Mutations in a minibinder against a KARI Rossmann domain protein

The starting design was a 66-residue minibinder that lay against a Bacillaceae KARI N-terminal Rossmann domain-containing protein, possibly represented here by a single domain. All structures and outcomes below were computed, and no affinity was measured.

Target: MIKQRDSEDLIHLYFRNKTVAIIGYDEQGYQHAKKLREMNAEVLVVLREGTEDVHWKKEGFEVISVWEAVDRAHILQVW

Starting design: QSFLEILSKRFKKLKELEKNGLLGEGVIVVFIPYSSEEKRKEAEKIVEEIEKFAKEKGDKVIIINQ

Computed backbone of the complex, before any changes:
């Protein structure tokens, strides 16, 4: 087992019991949300006012308000 | 910067905060970008909303620029 793999396992263990809200609507935010879900984090998405949510929902993400993100998330990440 | 590199840095920061006793119930950690003046200004508007709602809940907000 290599040192790099052990380090990544610790990151996975940390995030898998966390609720993370991704706030924003760019491609970097989208890719990060997918990565966190691969790590079994609960991922919530906040889109800017007027942003269509269809493709996020098609990928299985729950789209919420900023208030709900503050209510439910341990970690908020703005992109 | 790869997404794994960003996540690793944020993980390390979160572990640092835990070690120092700064995380727990009623604490929200917010990571914001430094990438451009326009994104920074936009992030500040969102942070203002986050802080407003956190105050209504009685939660503490920790802002990390990473």
């Amino acid at each position: 087992m290599i040192k790099q793999r052990d380090s990544e396992d610790l990151i996975h263990l940390y995030f898998r019991n966390k609720t993370v809200a991704i706030i924003g609507y760019d491609e970097q935010g989208y890719q990060h949300a997918k990565k966190l879900r691969e790590m079994n984090a609960e991922v919530l998405v906040v889109l800017r006012e007027g942003t269509e949510d269809v493709h996020w929902k098609k990928e299985g993400f729950e789209v919420i308000s900023v208030w709900e993100a503050v209510d439910r998330a341990h970690i908020l990440q703005v992109w | 910067q790869s997404f794994l590199e960003i996540l690793s840095k944020r993980f390390k920061k979160l572990k640092e905060l835990e070690k120092n006793g700064l995380l727990g119930e009623g604490v929200i950690v917010v990571f914001i970008p430094y990438s451009s003046e326009e994104k920074r200004k936009e992030a500040e508007k969102i942070v203002e909303e986050i802080e407003k709602f956190a105050k209504e809940k009685g939660d503490k907000v920790i802002i990390i620029n990473q």

The binder's first strand paired with target H74, L76 and V78 through backbone hydrogen bonds. Its first helix set F3, L7, F11 and L14 against a largely hydrophobic surface that included target I11, Y14, F15, H32, L36 and M39. Its second helix covered target I23, V66, W67 and V70 and formed salt bridges to target D26, R48 and D71. Each variant was built on, and compared with, the best design so far, the incumbent.

1. Changing F to M at position 11 and L to K at position 14 decreased predicted affinity. In the first helix, M11 kept the contacts with target L10, I11 and Y14 and added F15. K14 hydrogen-bonded to target Y14 but lost F15, and binder E18 lost its bond to Y14. A charge may suit this hydrophobic patch poorly, although neither mutation was isolated.

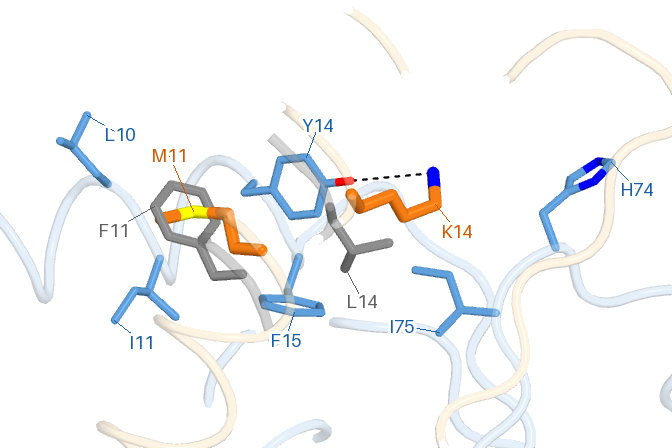
F to M at position 11 and L to K at position 14 near target I11, Y14, F15 and I75, with old side chains gray, new ones orange and target residues blue. The close-ups each come from a single predicted structure, whose polar contacts are dashed; some don't hold up in repeat predictions, and the text doesn't count them.

2. With P to Y at position 33, predicted affinity was essentially unchanged. This first-strand residue traded side-chain contact with target V78 for a backbone hydrogen bond to it, and reached target Q28 and W79. Binder F31 lost contact with target Q77, possibly offsetting those gains. The starting design remained the incumbent.

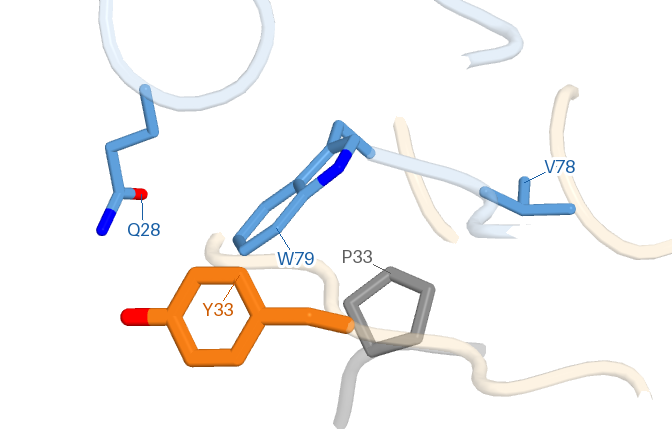
P to Y at position 33, with target Q28, V78 and W79.

3. The variant with E to R at position 18 and V to T at position 27 had decreased predicted affinity. E18 had hydrogen-bonded to target Y14, whereas R18 only grazed it, and binder K15 also lost that tyrosine. Position 27 stayed marginal to target H74, making the loosened hold on Y14 the likelier, though unproven, cause.

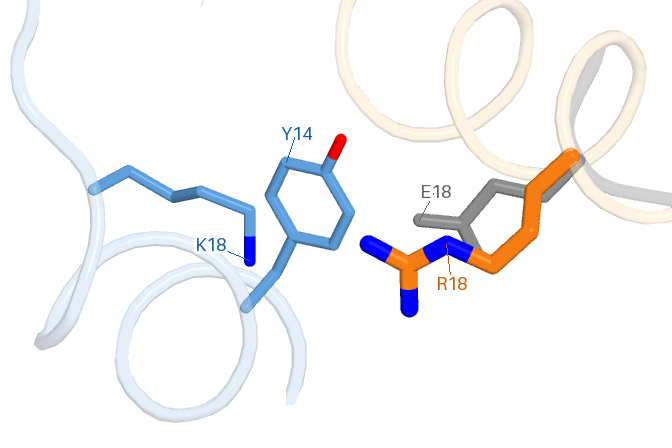
E to R at position 18, with target Y14 and K18.

4. Combining R to D at position 10 with P to Y at position 33 increased predicted affinity. In the first helix, D10 kept a hydrogen bond to target Q77 with a much shorter side chain. Y33 bonded to the backbone of target V78 and rested against W79. Since Y33 alone had been neutral, D10 probably contributed, either by itself or together with the tyrosine. This variant became the incumbent.

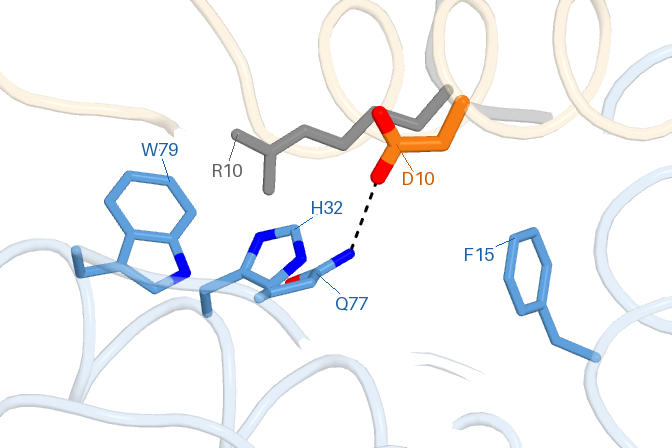
R to D at position 10, with target F15, H32, Q77 and W79.

5. After F to P at position 11 and V to D at position 30, predicted affinity decreased sharply, and the binder could not be placed reliably on the target. F11 had touched target I11 and Y14, and V30 had touched target L76. Proline can break a helix, and aspartate is costly to bury along a paired strand, so either could have been responsible.

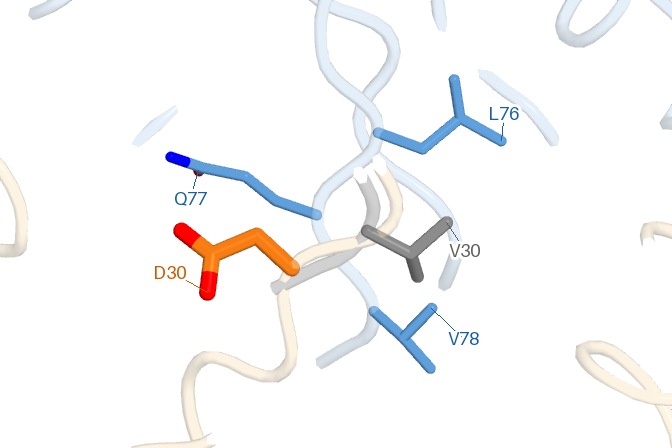
V to D at position 30, overlaid on the earlier design's pose, with target L76, Q77 and V78.

6. Mutating I to M at position 28 and E to T at position 49 left predicted affinity about level. On the first strand, M28 retained target V70 and added L76, apparently an equivalent hydrophobic fit. Second-helix position 49 only brushed target V66 with either side chain. Neither mutation was kept.

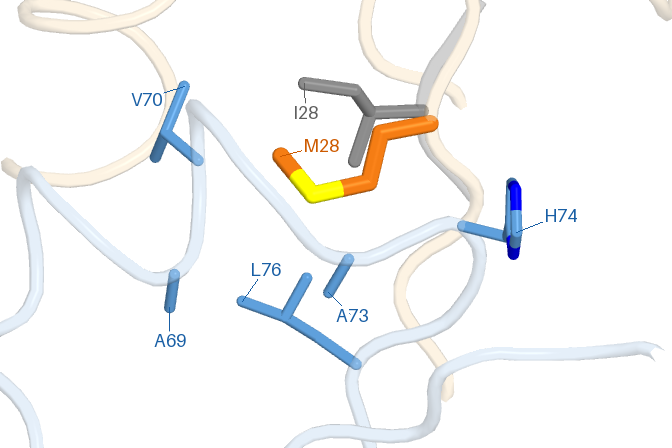
I to M at position 28, with target V70, A73 and L76.

7. F to L at position 53 made little difference to predicted affinity. From the second helix, leucine reached the same target residues, V66, W67 and V70, suggesting that the patch did not require an aromatic ring. The incumbent kept F53.

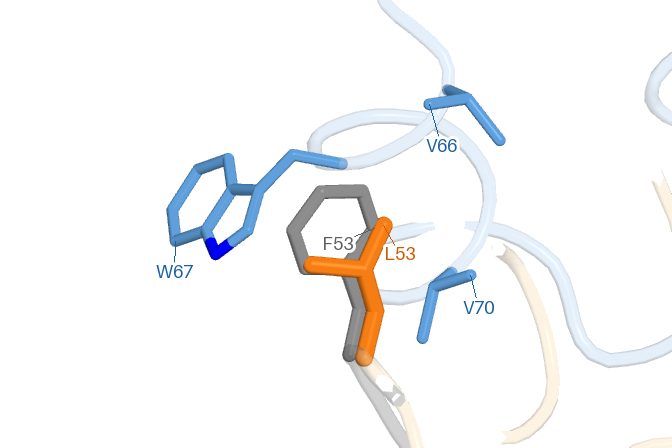
F to L at position 53, with target V66, W67 and V70.

8. With D to I at position 59, predicted affinity increased. The loop aspartate had scarcely reached target V70, whereas isoleucine settled against it. Binder I50 and F53 lost V70, while binder I32, E49 and E56 gained target V78, V66 and W67, respectively. A nonpolar partner for V70, and one less negative charge near target D71, plausibly explained the gain. The variant became the incumbent.

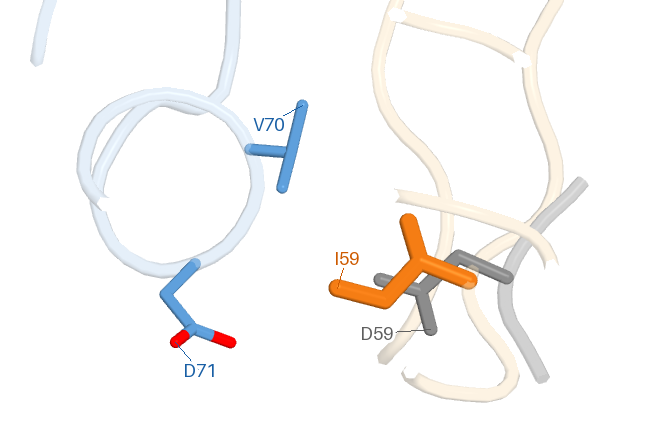
D to I at position 59, with target V70 and D71.

9. Changing I to V at position 28 and K to R at position 39 did not appreciably move predicted affinity. V28 kept target L76 but lost V70. In the second helix, R39 exchanged the salt bridge with target D26 for a hydrogen bond to the backbone of target Y25, and approached the like-charged target R48. These effects may have balanced, and the incumbent stood.

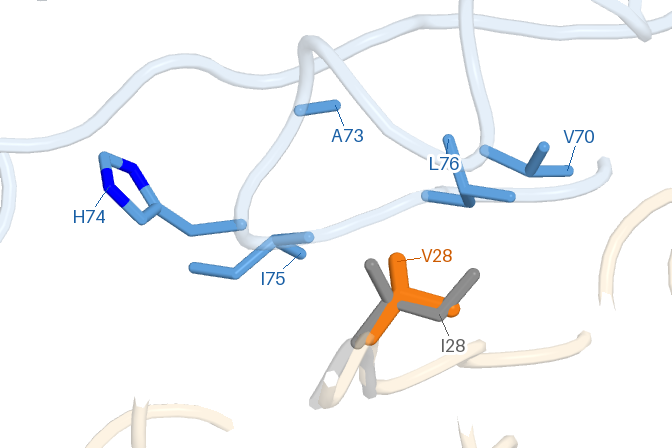
I to V at position 28, with target V70, A73 and L76.

10. Predicted affinity held steady with S to E at position 35 and F to L at position 53. Loop position 35 had no lasting target contact before or after. L53 preserved the contacts with target V66 and W67, again standing in for phenylalanine. Neither change was adopted.

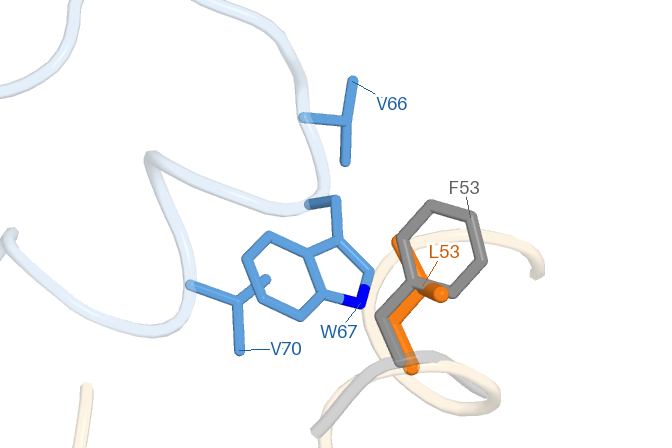
F to L at position 53, with target V66, W67 and V70.

11. On its own, I to V at position 28 left predicted affinity much the same. The shorter side chain again held target L76 and lost V70, perhaps harmlessly because binder I59 also covered that valine. The incumbent retained I28.

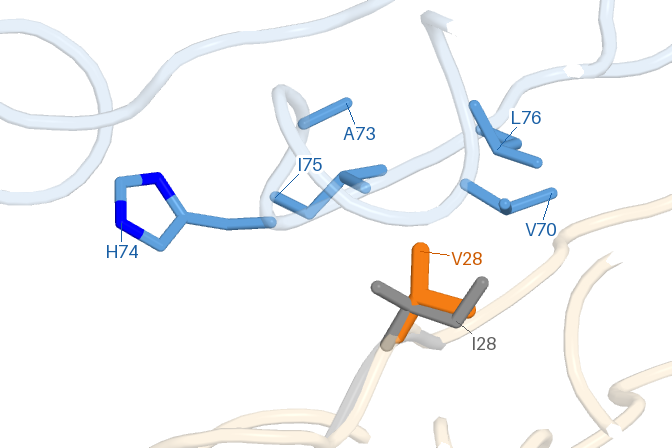
I to V at position 28, with target V70, H74 and L76.

12. Introducing L to D at position 14 and E to Y at position 18 decreased predicted affinity. D14 hydrogen-bonded to target Y14 but gave up F15 and I75. Y18 made no stable target contact, and binder K15 also lost target Y14. The new bond apparently could not repay these losses, though the share of each mutation was unresolved.

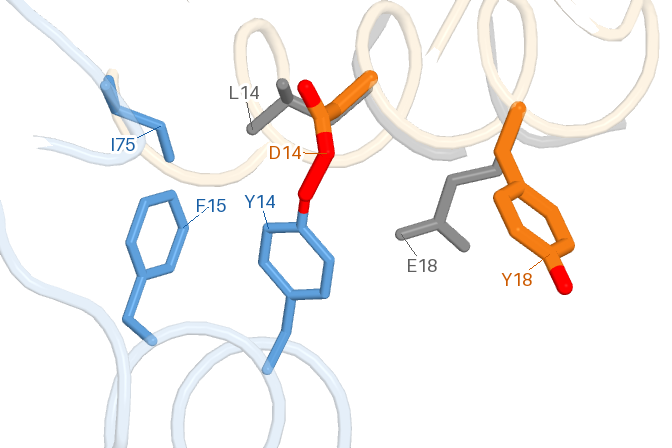
L to D at position 14 and E to Y at position 18, with target Y14, F15 and I75.

13. A to G at position 54 was roughly neutral for predicted affinity. Both residues had only glancing contact with target V70, so losing a methyl group from the second helix probably mattered little to the interface. The mutation was not retained.

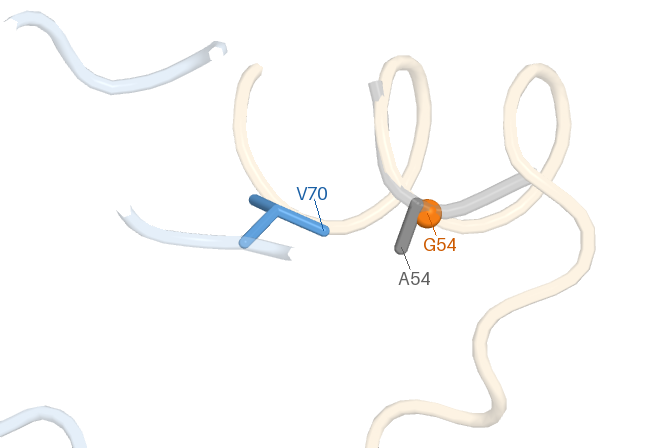
A to G at position 54, with target V70.

14. For A to L at position 43, predicted affinity stayed near that of the incumbent, which remained in place. Leucine extended from the second helix to target V78, which alanine had hardly touched, and binder K45 gained a salt bridge with target E49. The contacts did not explain the lack of benefit.

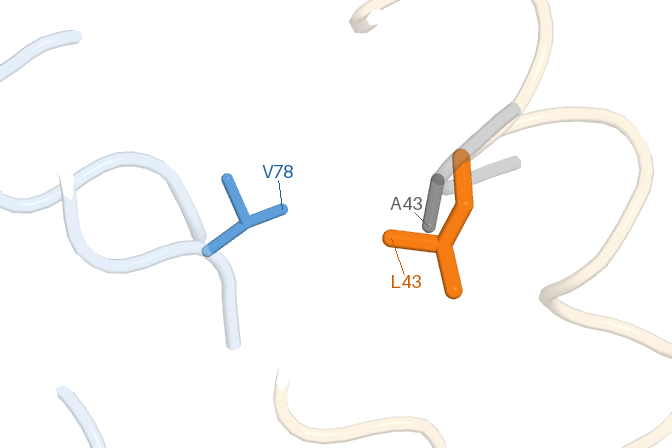
A to L at position 43, with target V78.

15. Mutation of L to W at position 7 decreased predicted affinity. From the first helix, leucine had contacted target I11, F15, H32, L36 and M39. Tryptophan gained target K35 and a hydrogen bond to H32 but lost I11 and F15, while binder F3 lost target L36 and M39. The indole was probably too bulky, displacing its neighbor as well as fitting poorly itself.

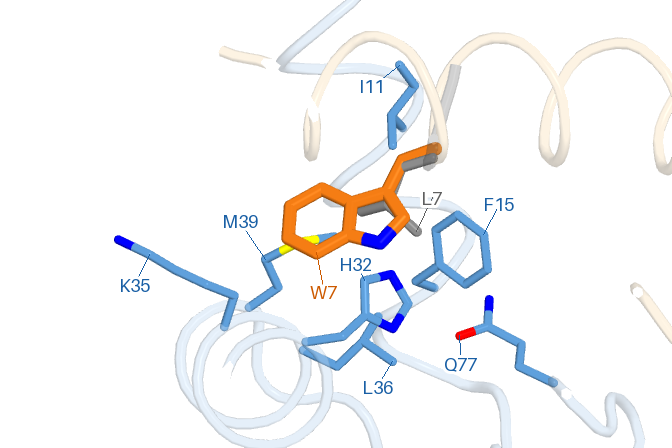
L to W at position 7, with target I11, F15, H32, L36 and M39.

16. With E to D at position 56 and K to Y at position 57, there was no clear shift in predicted affinity. In the second helix, D56 lost target W67. Y57 kept target W67 and V70 but lacked lysine's backbone hydrogen bond to W67 and salt bridge with target D71. Renewed contact of binder I50 and F53 with target V70 may have compensated. The incumbent was unchanged.

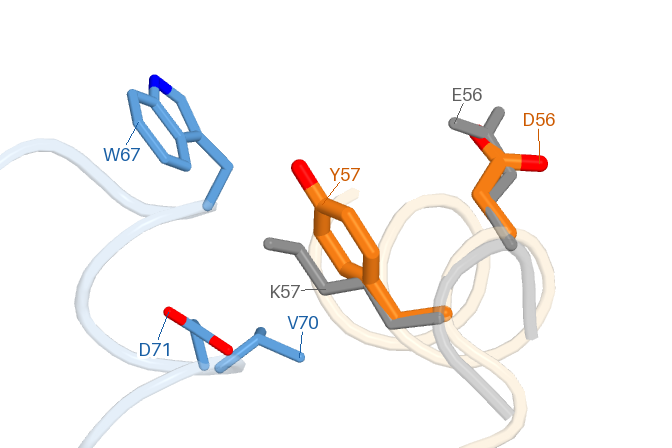
E to D at position 56 and K to Y at position 57, with target W67, V70 and D71.

17. Pairing L to K at position 14 with F to Y at position 31 produced a large decrease in predicted affinity. K14 bonded to target Y14 but lost F15 and I75, and binder K15 and E18 both lost Y14. Y31 preserved the strand pairing and the contact with target I75. Burying its hydroxyl might have added a penalty, since the earlier K14 variant suffered less, but neither mutation was tested alone.

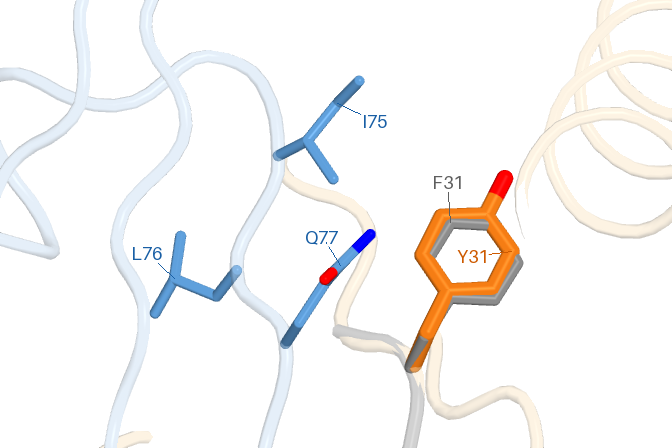
F to Y at position 31, with target I75, L76 and Q77.

18. Predicted affinity decreased with F to A at position 3 and L to Q at position 23. A3 still touched target H32 and K35 but no longer reached L36 or M39, and binder L7 lost target I11. Loop residue Q23 gained a hydrogen bond to target Y14. Reduced hydrophobic cover by the first helix was the more plausible cause, although the two changes were not separated.

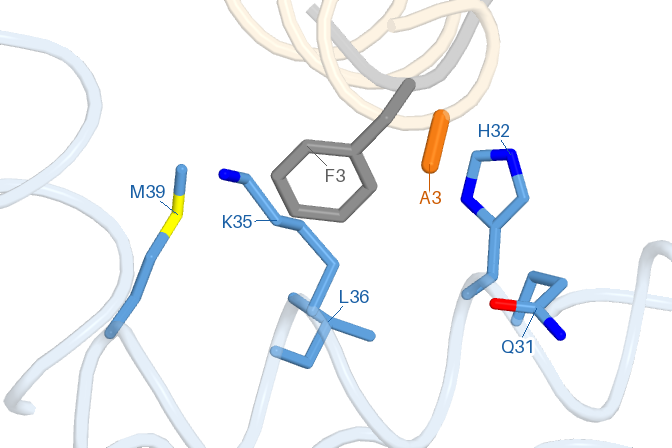
F to A at position 3, with target H32, K35, L36 and M39.

The best design was variant 8, which carried R to D at position 10, P to Y at position 33 and D to I at position 59. Its interface was modelled with confidence, and its predicted affinity exceeded that of the starting design.

Final design: QSFLEILSKDFKKLKELEKNGLLGEGVIVVFIYYSSEEKRKEAEKIVEEIEKFAKEKGIKVIIINQ

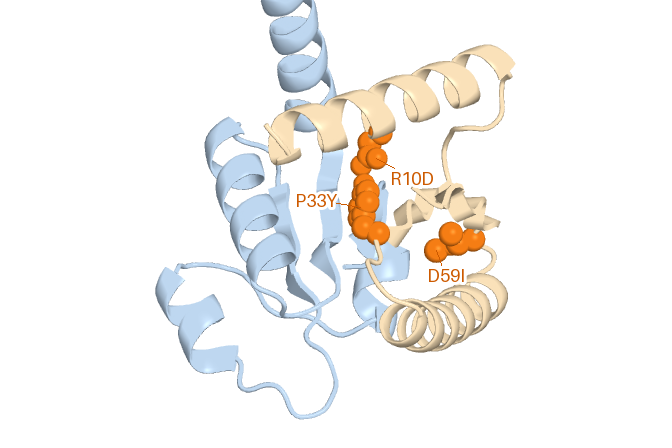
The whole final complex, with the target pale blue, the binder pale orange and side chains that differ from the start as orange spheres.

Overall, the predictions favored a binder strand paired with target H74, L76 and V78, with nonpolar side chains at binder positions 30 and 31. Beside it, they favored a helix presenting hydrophobic F3, L7, F11 and L14 to the target surface around I11, Y14, F15, L36 and M39, with binder E18 bonding to target Y14. Binder D10, facing target Q77, helped in combination with Y33, and a hydrophobic residue at position 59 suited target V70. Binder positions 28 and 53 accepted other nonpolar side chains, and the salt bridges from binder K39 and K57 appeared replaceable.

The clearest change to avoid was tryptophan at binder position 7. On evidence from paired mutations only, the predictions also disfavored charge at position 14 or 30, proline at 11, alanine at 3, loss of glutamate at 18 and possibly tyrosine at 31. Variants that gained a hydrogen bond while giving up hydrophobic contacts from the first helix consistently had lower predicted affinity.